Minibinder variants against a Sphingobacterium glyoxalase-domain protein

The target is a glyoxalase/fosfomycin resistance/dioxygenase domain-containing protein from Sphingobacterium.

Target sequence: MKITGGKNIAIKVPVSKYQETVDFYTRTLGLQASEIHTPDHPTVKKSTKIFFGDNTLWLDATEQVSRTEAWFELLTDNLAETEEHLQRANIAFEDDLEQIPAHMHWIKDRSETYLS

Starting minibinder sequence: GVVVFDAGKDFKKLKSFLESLKGDDDKDAKGKDKLSARFELDADAFSKEEIQELLKSGNPHAKAIGAILLAEAAGFALN

All structures and binding outcomes described here are computed predictions, and none is a measurement.

The H61S mutant is predicted to bind less strongly than the starting design, which remains the parent sequence. Binder His61, in the third helix, rests against target Gly5 and Phe72 and hydrogen bonds to the backbone of target Gly6. With serine there, the binder cannot be placed on the target with confidence. Serine can form hydrogen bonds, but it is probably too short to reach the same partner or fill the space left by the ring.

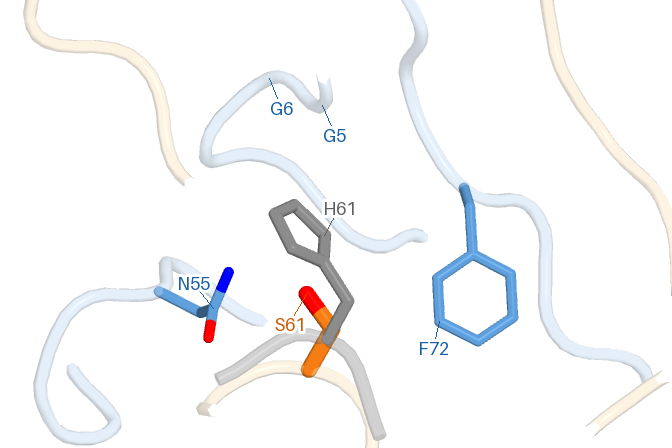
H61S near target Gly5, Gly6, Asn55 and Phe72, with the old side chain in gray, the new one in orange and target residues in blue. Only one of the repeated predictions is pictured each time, with dashes for its possible hydrogen bonds; only those that persist from model to model count as bonds in the text.

If the binder takes F17Q and L78R together, it is expected to bind about as strongly, and neither mutation is kept. Binder Phe17 touches target Leu74, whereas glutamine finds no lasting partner, and position 78 has none before or after. Elsewhere, binder His61 loses target Gly5 and Gly6, binder Ala71 loses target Tyr25, and binder Ile68 gains target Thr68. The contacts do not explain why these losses cost so little.

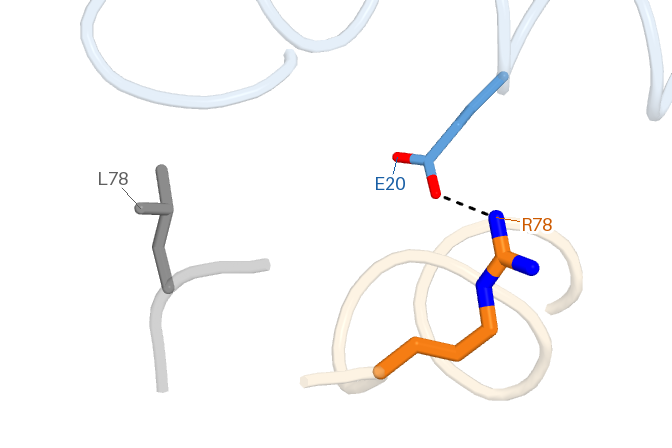
L78R and target Glu20, with the old binder overlaid on the new pose.

L41M looks neutral for predicted binding and is not carried forward. Either binder residue forms a backbone hydrogen bond with target Thr68 and lies against target Ala70. Methionine adds packing against Thr68, while binder Phe5 loses contact with target Ile91. The two similarly sized hydrophobic side chains appear to do much the same job.

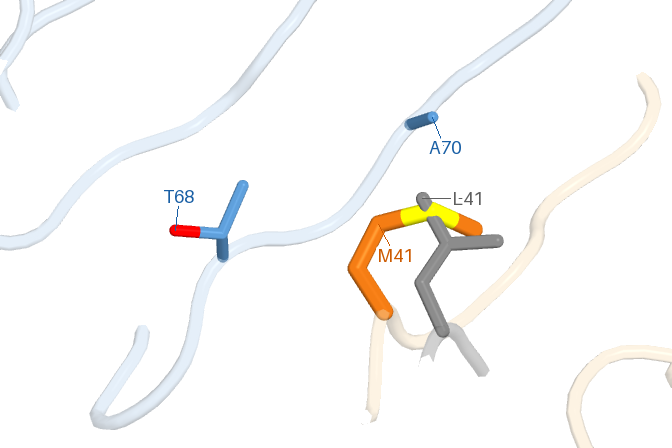
L41M beside target Thr68 and Ala70.

The mutant carrying F39S and P60E is predicted to bind less strongly than the parent sequence and is set aside. Binder Phe39, in the second strand, pairs its backbone with target Ala70 and nestles against Ala70 and Phe72, while binder Pro60 only grazes target Asn55. The mutant yields no reliable complex. Losing an aromatic ring from a hydrophobic patch is a plausible cause, but its effect cannot be separated from that of P60E.

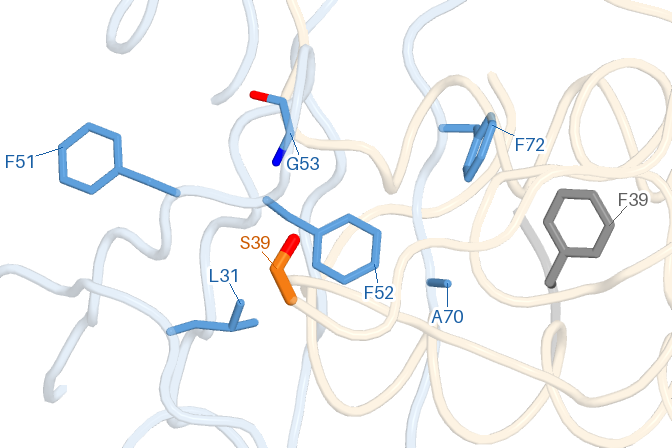
F39S overlaid on the parent's pose, with target residues including Phe52, Ala70 and Phe72.

With D33F, the binder is expected to bind about as strongly, so the parent sequence stands. Binder Asp33 makes a backbone hydrogen bond with target Thr76 and touches target Leu79. Phenylalanine preserves both interactions and also reaches target Leu115. That such different side chains fare alike suggests this position contributes mainly through its backbone.

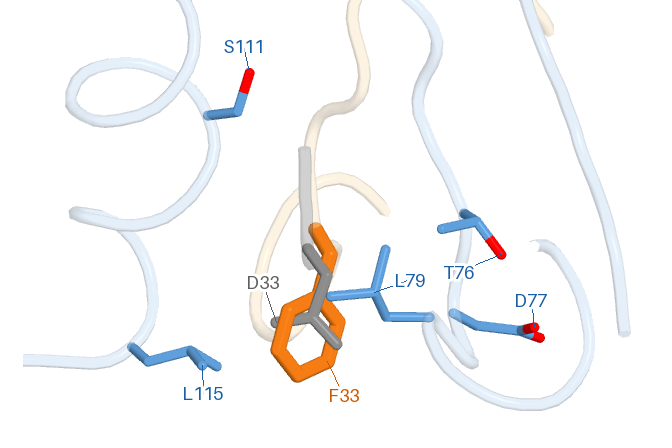
D33F with target Thr76, Asp77, Leu79, Ser111 and Leu115.

Combining D33K with I68K hurts predicted binding severely, and both are dropped. In the parent sequence, binder Asp33 meets target Thr76 and Leu79, and binder Ile68 sits against target Ile11. The mutant has no dependable binding arrangement. Burying a lysine charge beside Ile11 could be costly, and position 33 has already tolerated one large change. Still, neither lysine is tested alone, so the cause stays uncertain.

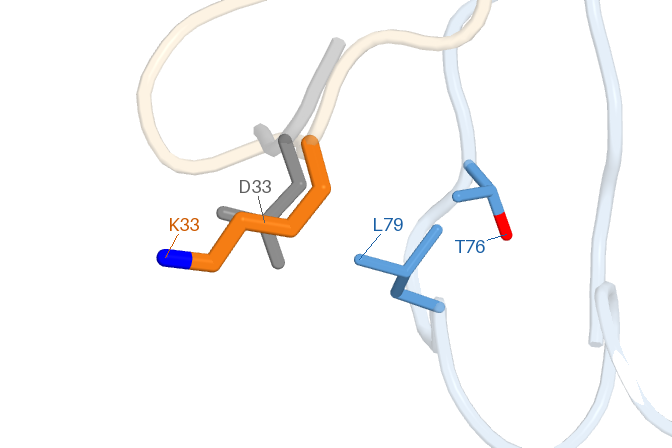
D33K beside target Thr76 and Leu79.

The G75V mutant is predicted to bind far more strongly and becomes the parent sequence. Binder Gly75, late in the third helix, only brushes target Glu20. Valine fits against Lys17, Glu20 and Thr21 on a target helix, and binder Lys63 gains contact with target Phe52. The likely explanation is that valine fills a gap that glycine leaves open. Even charged and polar residues have nonpolar carbons for a small hydrophobic side chain to rest on.

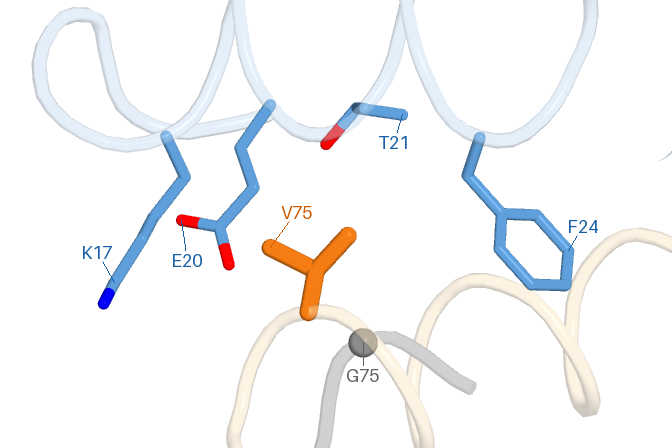
G75V with target Lys17, Glu20, Thr21 and Phe24.

If K22R and L35K are introduced together, the binder is expected to bind far less strongly, and neither is retained. Binder Lys22 has no consistent target partner. Binder Leu35 pairs its backbone with target Leu74 and sits among target Leu74, Leu79 and Thr82. The mutant cannot be positioned reliably. A charge in that largely hydrophobic site seems a likelier cause than the conservative loop mutation, although the pair does not isolate it.

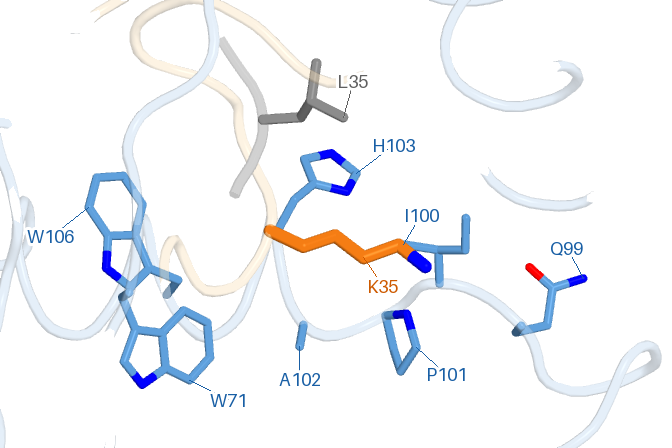
L35K overlaid on the parent's pose, with target residues including Trp71, Ile100, His103 and Trp106.

V4I appears to leave predicted binding about where it is, and valine stays. Both residues, in the binder's first strand, touch target Glu94, and the isoleucine mutant also shows a backbone hydrogen bond with target Ala92. Valine makes that same bond in the starting design, so it probably owes little to the larger side chain.

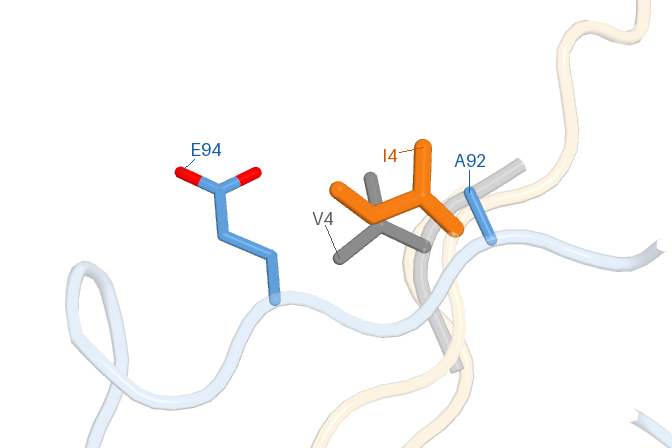
V4I beside target Ala92 and Glu94.

The mutant with D44E and V75K is predicted to bind less strongly than the parent sequence and is not kept. Binder position 44 has no stable target contact in either form. At position 75, lysine keeps target Glu20 but gives up target Lys17 and Thr21. A salt bridge forms between binder Asp25 and target Lys2, while one between binder Glu72 and target Arg67 disappears. Loss of valine's compact fit would agree with the G75V result, though D44E may contribute.

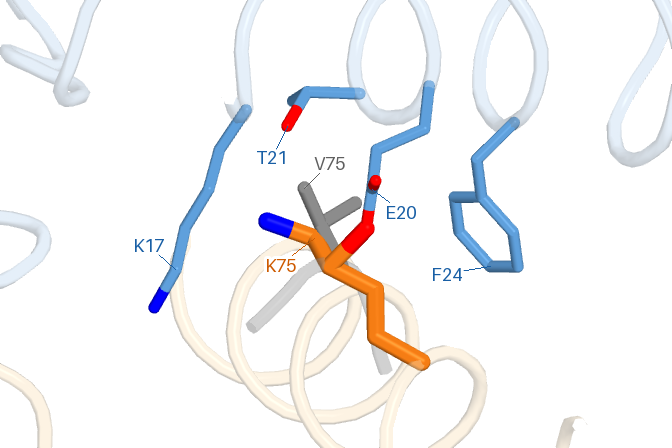
V75K with target Lys17, Glu20, Thr21 and Phe24.

With D42Y, the binder is expected to bind far less strongly, so aspartate stays. Binder Asp42, in the loop after the second strand, forms a salt bridge with target Arg67 in the parent sequence. The tyrosine mutant gives no trustworthy complex. Removing the charge may be responsible, but the bridge is absent from the starting design, so tyrosine's bulk or a change in loop shape could matter too.

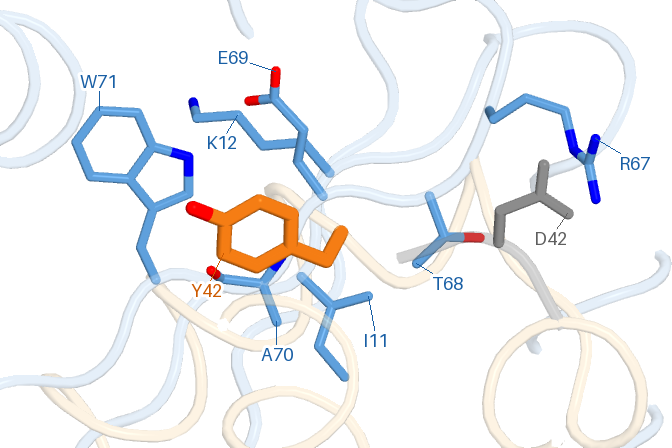
D42Y overlaid on the parent's pose, with target residues including Arg67, Thr68 and Glu69.

V2A seems neutral for computed binding and is left out. Binder Val2 has no persistent target contact in this parent sequence, and alanine only skims target Trp71, Glu94, Asp95 and Ile100. There appears to be little to lose by shortening this side chain.

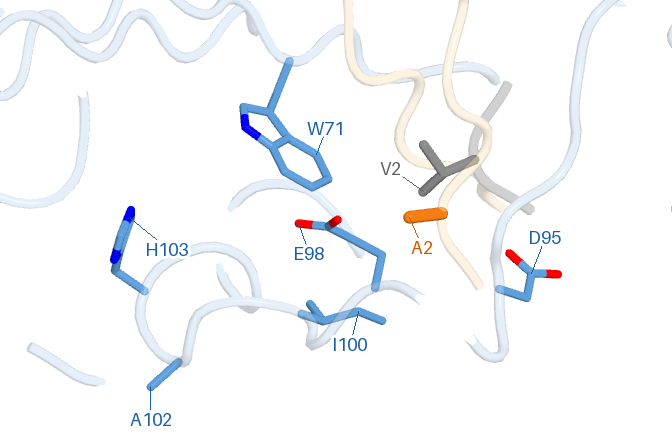
V2A with target residues including Trp71, Asp95 and Ile100.

The G23F mutant is predicted to bind more strongly and becomes the parent sequence, with Val75 retained. Binder Gly23 is a loop residue without a regular partner, whereas phenylalanine lies against target Lys7 and Asp54. Its neighbors engage as well: binder Lys22 and Asp24 form backbone hydrogen bonds with target Gly5, and Asp24 hydrogen bonds to target Thr4. Replacing a flexible glycine with a ring that has somewhere to rest may settle the loop against the target.

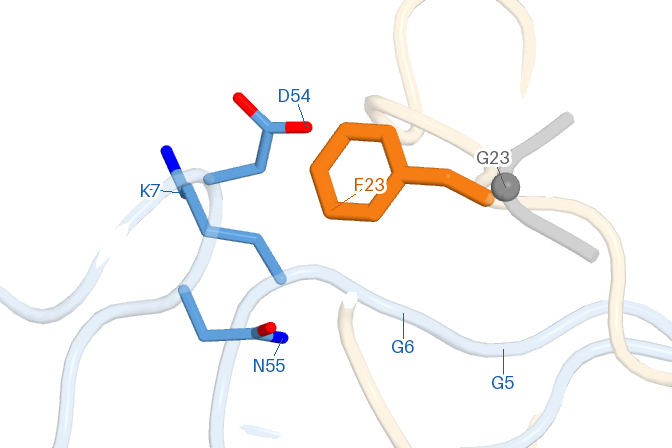
G23F with target Gly5, Gly6, Lys7, Asp54 and Asn55.

If the binder takes S36W, it is expected to bind about as strongly, and serine stays. Binder Ser36 touches target Trp71, while tryptophan spreads over target Trp71, Phe72, Glu73, Met104 and Ile107. The contacts do not explain the lack of gain, but they show that a broader footprint need not improve a prediction.

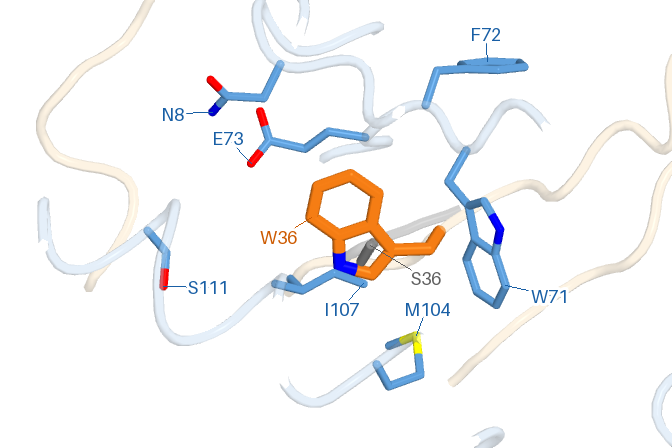
S36W with target residues including Trp71, Phe72, Glu73, Met104 and Ile107.

A71V looks neutral for predicted binding and is not adopted. Binder Ala71 sits against target Phe24 and Tyr25. Valine keeps both and adds target Thr21, but binder Val75 loses its own contact with that threonine. The valines, one helical turn apart, may simply be trading the same patch of surface.

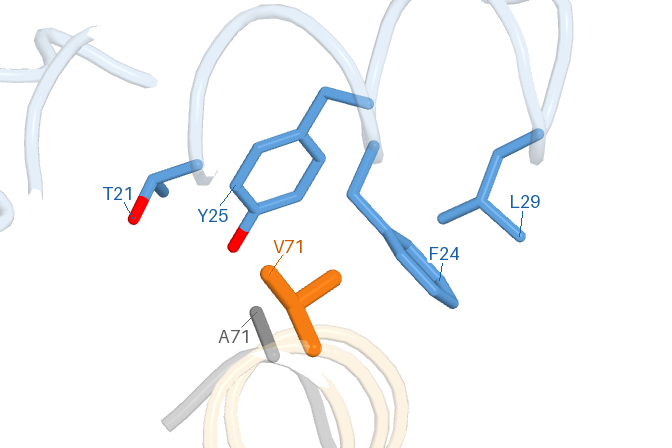
A71V with target Thr21, Phe24, Tyr25 and Leu29.

The mutant combining D24A and I65M is predicted to bind more strongly than the parent sequence, and both mutations are kept. Binder Ala24 preserves the backbone hydrogen bond with target Gly5 but gives up aspartate's contacts with target Thr4 and Leu75. Binder Met65 meets target Phe72, as isoleucine does. Binder Asp26 exchanges an unfavorable approach to target Glu73 for a salt bridge with target Lys7. Binder Lys13 gains a hydrogen bond to the backbone of target Asn90, binder Lys32 gains contact with target Leu75, and binder Glu72 loses its packing against target Thr68. Better charge pairing around the loop or a better fit from flexible methionine could explain the gain, and neither mutation can be credited alone.

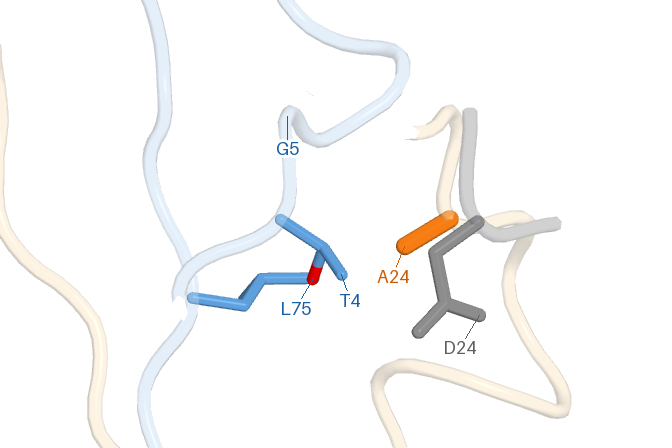
D24A beside target Thr4, Gly5 and Leu75.

The best design overall carries G23F, D24A, I65M and G75V. It is predicted to bind far more strongly than the starting design, and its interface is modelled with confidence.

Final sequence: GVVVFDAGKDFKKLKSFLESLKFADDKDAKGKDKLSARFELDADAFSKEEIQELLKSGNPHAKAMGAILLAEAAVFALN

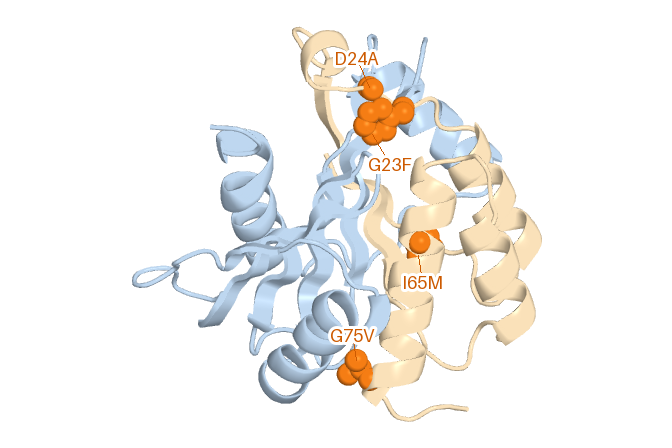
The whole final complex, with the target in pale blue, the binder in pale orange and side chains that differ from the start as orange spheres.

The predictions favor a binder that pairs a strand with the target's backbone from Thr68 to Thr76 and covers the adjoining hydrophobic surface. Binder positions 33, 35, 37, 39 and 41 supply the backbone hydrogen bonds, with nonpolar Leu35 and Phe39 facing target Leu74 and Phe72 respectively. Along the binder's third helix, the predictions favor histidine at 61 near target Gly5 and Gly6, hydrophobic residues at 65 and 68 against target Phe72 and Ile11, and a small nonpolar residue at 71 against target Phe24 and Tyr25. The clearest single gain comes from a compact valine at binder position 75, against target Lys17, Glu20 and Thr21. In the binder's loops, the favored choices are phenylalanine at 23, aspartate at 42 and alanine at 24, the last supported only together with Met65.

The changes to avoid on direct predicted evidence are serine at binder position 61, tyrosine at 42 and glycine at 23 or 75. Lysine at 35, 68 or 75 and serine at 39 also look unfavorable, though each appears only alongside another mutation. Extra bulk at 4, 33, 36 or 71 is tolerated but brings no predicted gain in binding.